The site on this bacterial glyoxalase posed a mixed chemical problem. Acidic side chains lay beside exposed backbone and small hydrophobic patches, so an antibody Fv had to accommodate charge, hydrogen bonding and nonpolar packing within one footprint.

Target sequence: MDKMHHIAIEVKAIDEAINWYKKNTKCKVSYQDNTWAMIQYENISLALVLPGMHPPHIAFEKNNAEDYGELIPHRDGTASVYIKDPANNAVEILKKNFSNK

Starting Fv: VH: EVQLQESGPSLVKPSQTLSLTCSVTGDGGRPYKISWIRKFPGNKLEYMGYINVDGQTYYHPSLKSRISITRDTSKNQYYLQLNSVTTEDTATYYCARSRRGYWGQGTSVTVSS VL: DIVLTQSPATLSVTPGDSVSLSCRASQSVGVFLHWYQQKSHESPRLLIKYASQSLSGIPSRFSGSGSGTDFTLSINSVETEDFGMYFCQQTYQKPFTFGGGTKLEIK

A model of the two together, with the target as the first chain:
């Protein structure tokens, strides 16, 4: 079974959204700046993104992510591709490990 | 096992449109990213572009004005169209599933009057 | 565009020799560097992806190393079937580019 990595939702302001989720849910903020944030939960992460910066999406971890499209490298050594489902929802397919096993 | 096979004309006149088909079998109809690559005389390889599983395309900037990559998912076929060809487009053309290592056998195309 | 420079252009060896092929990038490509083999009258065959990842069906004598700008394909104990062209490719930045190739030939 594939692992879901995170859900990304659009919020209007990062600080306000973090405060709301910290008050109403038990979580850990793993990253935050003025344009986006990542909140950790027991089984999945929640990304908070501003309008126009990145579309809302769901992300799956797949070792064969490159089969879906050309990967965009990230600074942390991961890479991903964004595709659309039939209803035009954004789906990120993420590959985390590029080292030799 | 997955097989890719390029097909199309081996000779095209200058200014005409080159049209190639990549037929894919053995993959159960599951969508994949397909790349088009060509090899010029003298062993120089050029990455022409791709089409992702959702139909999004990328084209090499030098080809962008005259290239089109499309697909027919019901036939599991992918198409390369290159308009206004010149003798400089003479090459062997390949379709490939990138990082899975599946390449077609290639089809040799000569552009000549 | 990112230029990949392969050296040497030609490498003459006897079967059983161990060899290393170099690919240098004009700027960092992280690990987004792949190695292909192309024998006469055949299509390219992917040997190594993402600098060092092996593929099923590729003999273990092929290995890759490096990151950033300097990459090496190693062949331990060359076999007669290994003679041909070897290309590196980067997929870090568009346009994706190939190296000029190294010809591995019998001495």
């Amino acid at each position: 079974m594939d692992k879901m990595h995170h859900i990304a939702i659009e919020v209007k302001a990062i600080d306000e959204a973090i405060n709301w989720y910290k008050k109403n849910t038990k979580c850990k903020v793993s990253y935050q700046d003025n344009t986006w944030a990542m909140i950790q939960y027991e089984n999945i992460s929640l990304a908070l993104v501003l309008p126009g910066m990145h579309p809302p999406h769901i992300a799956f971890e797949k070792n064969n992510a490159e089969d879906y499209g050309e990967l965009i490298p990230h600074r942390d050594g991961t890479a991903s591709v964004y595709i659309k489902d039939p209803a035009n929802n954004a789906v990120e397919i993420l590959k985390k490990n590029f080292s030799n096993k | 096992e997955v097989q890719l096979q390029e097909s199309g004309p081996s000779l095209v006149k200058p200014s005409q449109t080159l049209s190639l088909t990549c037929s894919v079998t053995g993959d159960g109809g599951r969508p994949y990213k397909i790349s088009w690559i060509r090899k010029f005389p003298g062993n120089k390889l050029e990455y022409m572009g791709y089409i992702n599983v959702d139909g999004q395309t990328y084209y090499h900037p030098s080809l962008k004005s005259r290239i089109s990559i499309t697909r027919d998912t019901s036939k599991n076929q992918y198409y390369l169209q290159l308009n206004s060809v010149t003798t400089e487009d003479t090459a062997t053309y390949y379709c490939a599933r990138s990082r899975r290592g599946y390449w077609g056998q290639g089809t040799s195309v000569t552009v000549s009057s | 565009d990112i230029v990949l420079t392969q050296s040497p252009a030609t490498l003459s060896v006897t079967p059983g020799d161990s060899v290393s092929l170099s690919c240098r990038a004009s700027q960092s490509v992280g690990v987004f560097l792949h190695w292909y083999q192309q024998k006469s009258h055949e299509s390219p065959r992917l040997l190594i992806k993402y600098a060092s990842q092996s593929l099923s069906g590729i003999p273990s004598r092929f290995s890759g190393s490096g990151s950033g700008t300097d990459f090496t394909l190693s062949i331990n104990s060359v076999e007669t079937e290994d003679f041909g062209m070897y290309f590196c490719q980067q997929t870090y930045q568009k346009p994706f580019t190939f190296g000029g190739g190294t010809k591995l030939e019998i001495k």

All structures and effects here were computed, and none was confirmed by experiment. Binder residues carry H: (heavy) or L: (light), numbered sequentially along each chain, and target residues have no prefix. Each mutant was compared with the working design, the best found up to that point.

## Mutant 1: H:D54 and L:Y50

With H:D54->N and L:Y50->V, predicted binding was weaker. H:D54, in CDR-H2, had lain against I83 and hydrogen-bonded to the K84 backbone, while L:Y50, in CDR-L2, had rested on F98. The mutant could not be placed reliably. Valine may have been too short to reach F98, but the two effects were inseparable.

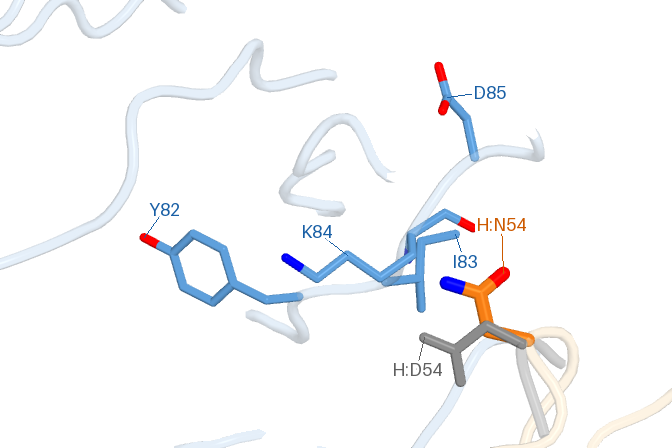
H:D54->N near I83 and K84, laid onto the earlier pose, with the old side chain gray, the new one orange and target residues blue. In every panel, a dashed line is a polar contact in that particular model; the discussion ignores those that don't recur across predictions.

## Mutant 2: H:Y32 and L:Q53

The calculation disfavored H:Y32->R with L:Q53->Y. The CDR-H1 tyrosine had contacted D67, and the CDR-L2 glutamine had touched F98 and S99, hydrogen-bonding to the F98 backbone. Arginine near an aspartate and tyrosine near a phenylalanine were chemically plausible, yet no dependable pose emerged to show what went amiss.

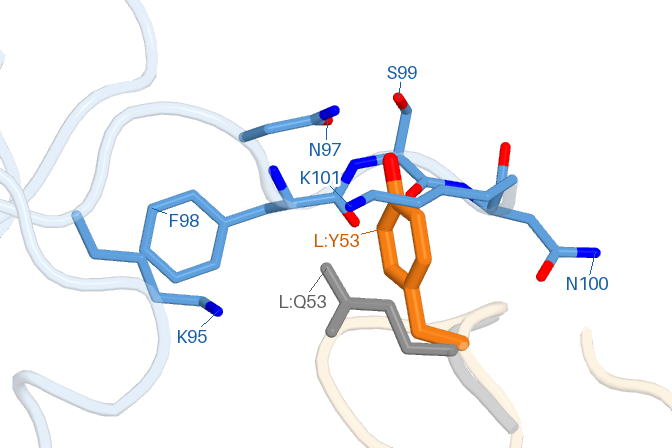
L:Q53->Y near F98 and S99, laid onto the earlier pose.

## Mutant 3: H:S98

Predicted affinity fell with H:S98->R. This CDR-H3 serine had only grazed E70, and the arginine left the binding geometry uncertain. E70 was already paired with H:K33 and H:R99, so another large cation may have crowded the site.

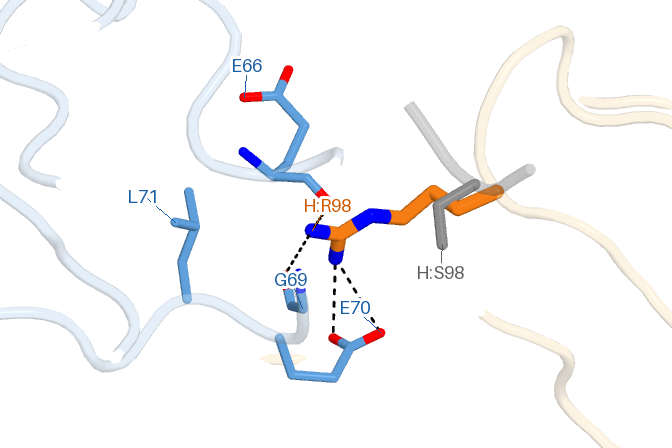
H:S98->R with E66, G69, E70 and L71.

## Mutant 4: H:Y32 and H:D54

H:Y32->R together with H:D54->E was predicted to weaken binding. The original residues had met D67 and the I83–K84 stretch, respectively, and their successors could not be located with confidence. Glutamate kept a charge beside nonpolar I83 while lengthening the side chain that bonded to K84. Both mutants containing H:R32 had lost ground, though it was never tested alone.

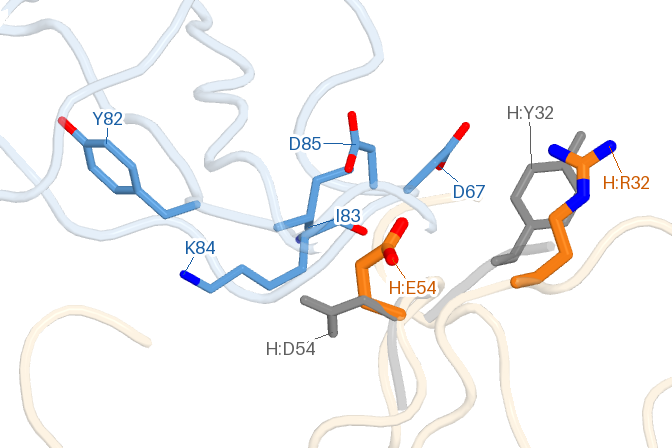
H:D54->E and H:Y32->R with D67, I83 and K84, laid onto the earlier pose.

## Mutant 5: H:S98 and H:R99

Predicted binding weakened after H:S98->D and H:R99->P in CDR-H3. H:R99 had leaned on E66 and formed a salt bridge with E70. No trustworthy complex was obtained, but the pair removed a positive charge, added a negative one near E70 and constrained the loop, any of which could have hurt.

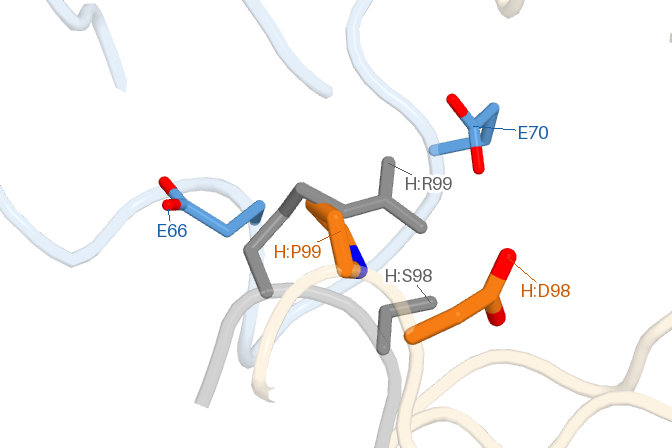
H:R99->P and H:S98->D beside E66 and E70.

## Mutant 6: H:D54

H:D54->I was predicted to strengthen binding. Isoleucine kept the contact with I83 and gave up the hydrogen bond to K84, suggesting that nonpolar packing was worth more here than the carboxylate.

Nearby, H:N52 gained a hydrogen bond to the Y68 backbone, H:Y50 reached G69, and H:Y32 left D67. H:K33 traded its backbone hydrogen bond with D67 for packing there, and stopped packing against E70 while keeping their salt bridge. This mutant became the working design.

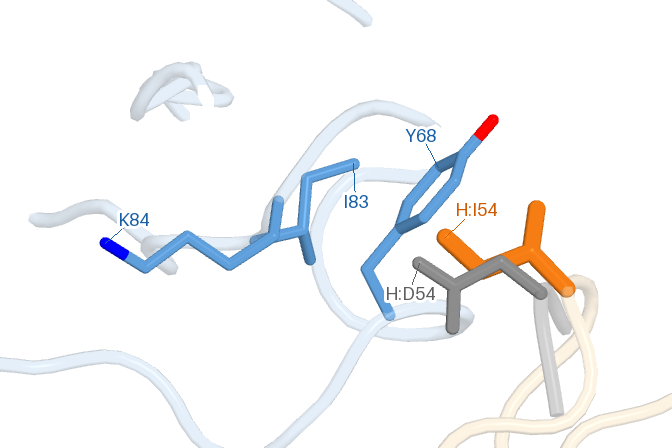
H:D54->I with Y68, I83 and K84, the old binder laid onto the new pose.

## Mutant 7: H:R99

Predicted affinity fell sharply with H:R99->Q. The arginine had still been touching E66 and pairing with E70, and without it the model settled on no clear arrangement. Glutamine is polar but shorter and neutral, so this lone replacement pointed to a need for charge, reach or both.

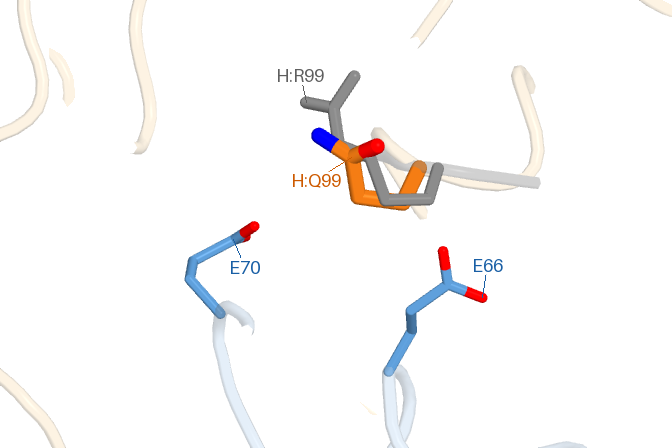
H:R99->Q beside E66 and E70.

## Mutant 8: H:Y32 and H:K33

H:Y32->F with H:K33->M left predicted binding essentially unchanged. H:Y32 had no steady contact by then, and phenylalanine only brushed D67. Methionine preserved the lysine's packing on D67 and G69, lost its salt bridge to E70, and hydrogen-bonded to D67 through its backbone.

H:R97 took over from H:R100 as the salt-bridge partner of D67, while L:Y50 lost touch with E66 and L71. Gains and losses apparently cancelled, and neither replacement was carried forward from this mutant.

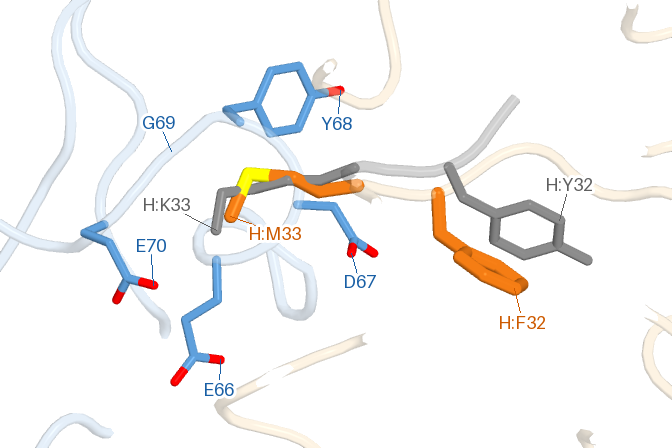
H:K33->M and H:Y32->F along target residues E66 to E70.

## Mutant 9: H:Y50 and L:V31

The calculation strongly disfavored H:Y50->T with L:V31->L. The CDR-H2 tyrosine had covered G69, and the CDR-L1 valine had touched N100. The new contacts could not be determined. Threonine may have left a gap over the glycine, or leucine may have fitted poorly beside N100.

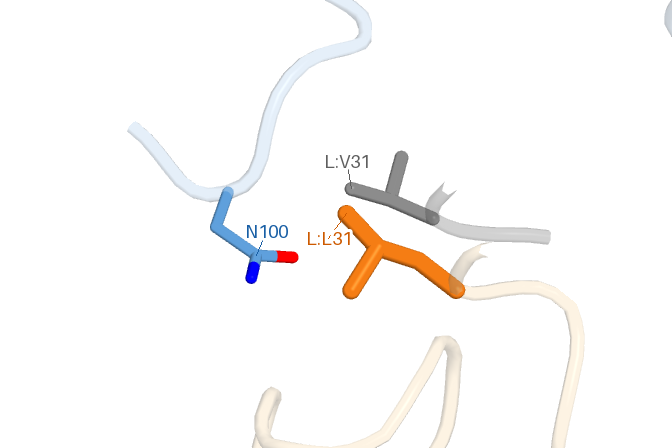
L:V31->L beside N100.

## Mutant 10: H:Y50 and H:R99

For H:Y50->F plus H:R99->F, predicted binding was weaker. The first replacement kept a ring at the position facing G69, whereas the second removed the salt bridge to E70. No convincing pose resulted. The lost arginine was the likelier cause, given the glutamine result, although the missing tyrosine hydroxyl could also have mattered.

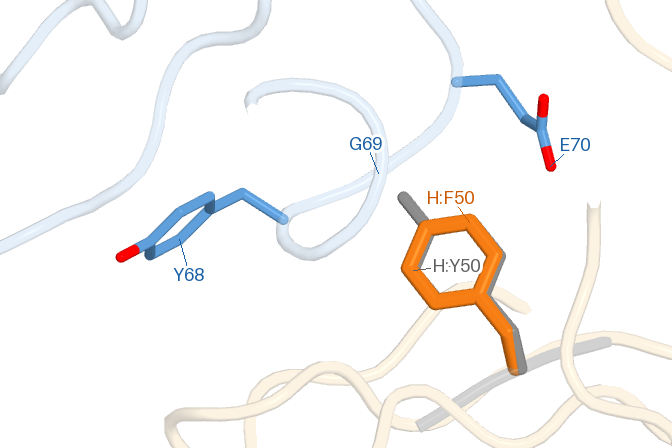
H:Y50->F with Y68, G69 and E70.

## Mutant 11: L:F32 and L:Y92

L:F32->W and L:Y92->L lowered predicted affinity steeply. L:F32, in CDR-L1, had nestled among L71, P73, A79 and F98, with L:Y92 of CDR-L3 also against P73. Both new residues were hydrophobic, yet the docking became uncertain. Shape probably mattered, with tryptophan perhaps too bulky or leucine a poor cover for the proline.

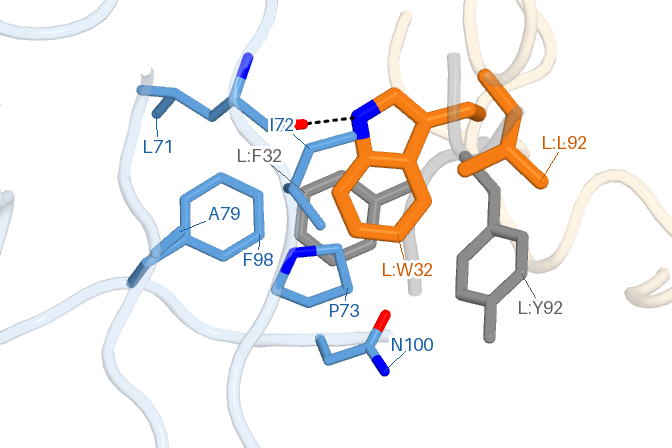
L:F32->W and L:Y92->L near L71, P73, A79 and F98.

## Mutant 12: L:Q53 and L:Y92

The combination of L:Q53->T and L:Y92->R was predicted to weaken binding. L:Q53 had no persistent partner in the working design, and threonine scarcely reached S99 and K101. Arginine still lay against P73, but L:F32 lost A79 and L:Y50 lost L71. Light-chain packing seemed to loosen, possibly because a flexible cation suited proline less well than a ring did.

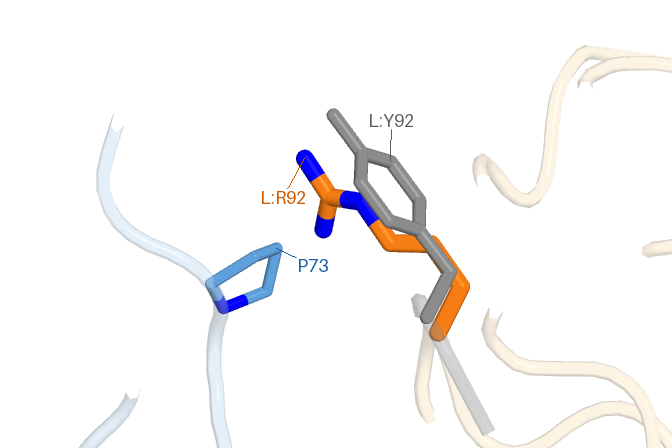
L:Y92->R beside P73.

## Mutant 13: H:N52

Predicted binding was much weaker with H:N52->M. This CDR-H2 asparagine had both packed against Y68 and hydrogen-bonded to its backbone. The mutant had no well-defined placement. Methionine is longer and lacks the amide, which suggested that this spot needed a compact hydrogen-bonding side chain.

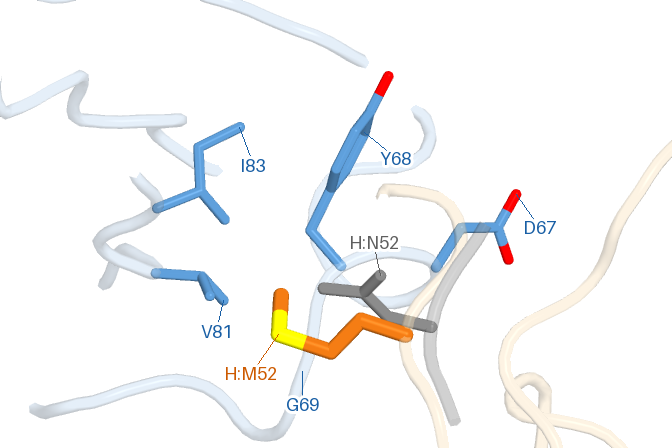
H:N52->M near D67, Y68 and G69, laid onto the earlier pose.

## Mutant 14: H:K33 and L:F32

With H:K33->M and L:F32->M, predicted affinity rose greatly. H:M33 again gave up the E70 salt bridge, packed on D67 and G69, and made a backbone hydrogen bond to D67. L:M32 kept L71 and P73, released A79 and F98, and added I72. A flexible nonpolar chain may have followed this stretch better than a rigid ring.

The pose shifted. H:I54 moved from I83 to Y68, H:Y50 left G69, H:R99 left E66 to pack against E70, and H:R97 again paired with D67. H:M33 had brought no net gain alongside H:F32, hinting that L:M32 mattered, but neither methionine was tested alone. Both entered the working design.

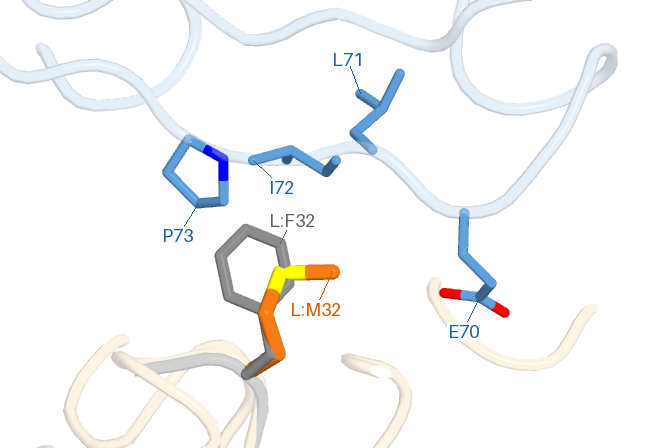
L:F32->M with L71, I72 and P73, the old binder laid onto the new pose.

## Mutant 15: L:Y50

L:Y50->R was disfavored by the calculation. In the shifted pose, tyrosine had hydrogen-bonded to the L71 backbone and packed against P73 and F98. Arginine retained only F98. The ring and hydroxyl together apparently spanned this patch in a way arginine did not.

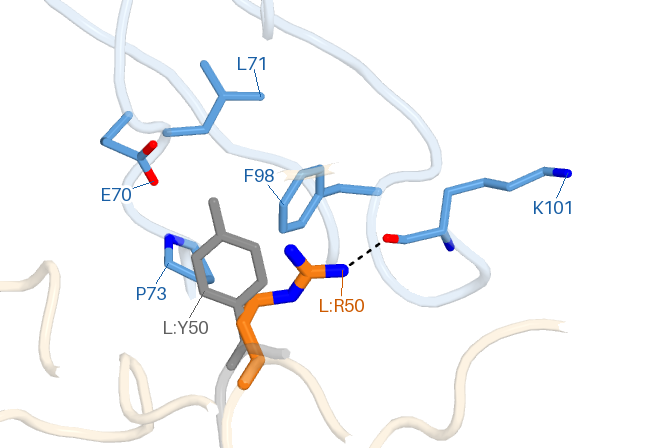
L:Y50->R near L71, P73 and F98.

## Mutant 16: H:M33

H:M33->A caused a large fall in predicted affinity, and the complex could no longer be modelled with confidence. Alanine could in principle still make the backbone hydrogen bond to D67, so the likely loss was the side chain's packing on D67 and G69. Lysine and methionine had both been long enough to supply it.

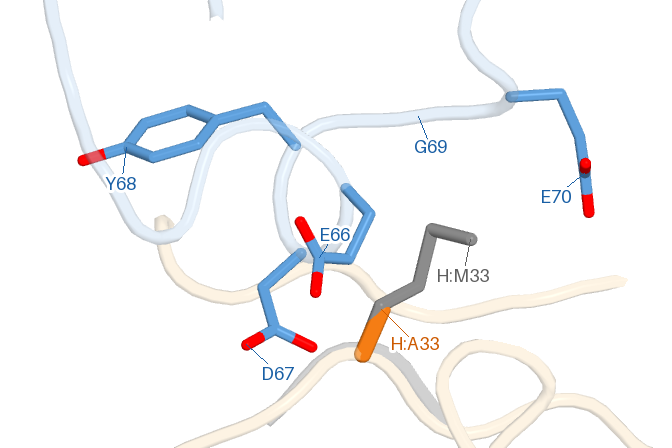
H:M33->A near D67 and G69, laid onto the earlier pose.

## What the target wanted

The best design was mutant 14, carrying H:D54->I, H:K33->M and L:F32->M. Its predicted binding was far stronger than that of the starting Fv, though its modelled interface was only moderately certain.

Final Fv: VH: EVQLQESGPSLVKPSQTLSLTCSVTGDGGRPYMISWIRKFPGNKLEYMGYINVIGQTYYHPSLKSRISITRDTSKNQYYLQLNSVTTEDTATYYCARSRRGYWGQGTSVTVSS VL: DIVLTQSPATLSVTPGDSVSLSCRASQSVGVMLHWYQQKSHESPRLLIKYASQSLSGIPSRFSGSGSGTDFTLSINSVETEDFGMYFCQQTYQKPFTFGGGTKLEIK

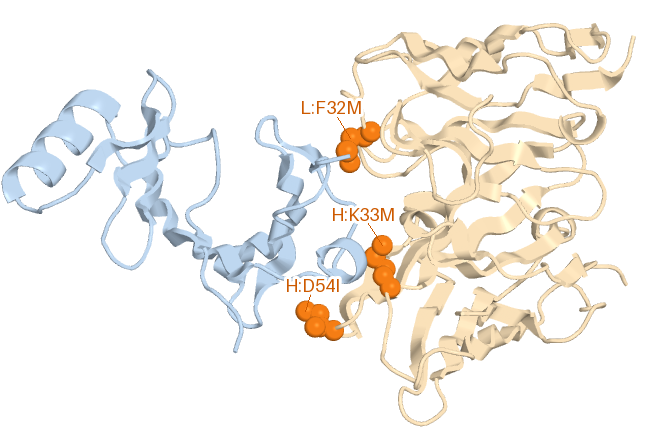
The final complex, with the target pale blue, the binder pale orange and side chains differing from the start as orange spheres.

The predictions favored arginines facing the acidic cluster: H:R30 and H:R97 at D67, H:R100 at E66 (despite its nearness to K95), and H:R99 at E70. Only H:R99 was tested, and every mutant lacking it fared worse. Around D67, Y68 and G69, they favored a long side chain at H:33, a small hydrogen-bonding amide at H:52 and a hydrophobic residue at H:54. From L71 to P73 and at F98, the preferred combination was flexible, nonpolar L:M32 with the ring and hydroxyl of L:Y50.

The calculations argued against removing H:R99, shortening H:M33, making H:N52 nonpolar, or putting arginine at H:98 or L:50. Less certainly, since these came in pairs, they also discouraged arginine at H:32, tryptophan at L:32 and loss of the ring at H:50 or L:92. Positive charge appeared useful only where it fitted against an acid, and elsewhere the predictions favored close packing and hydrogen bonds to the target's backbone.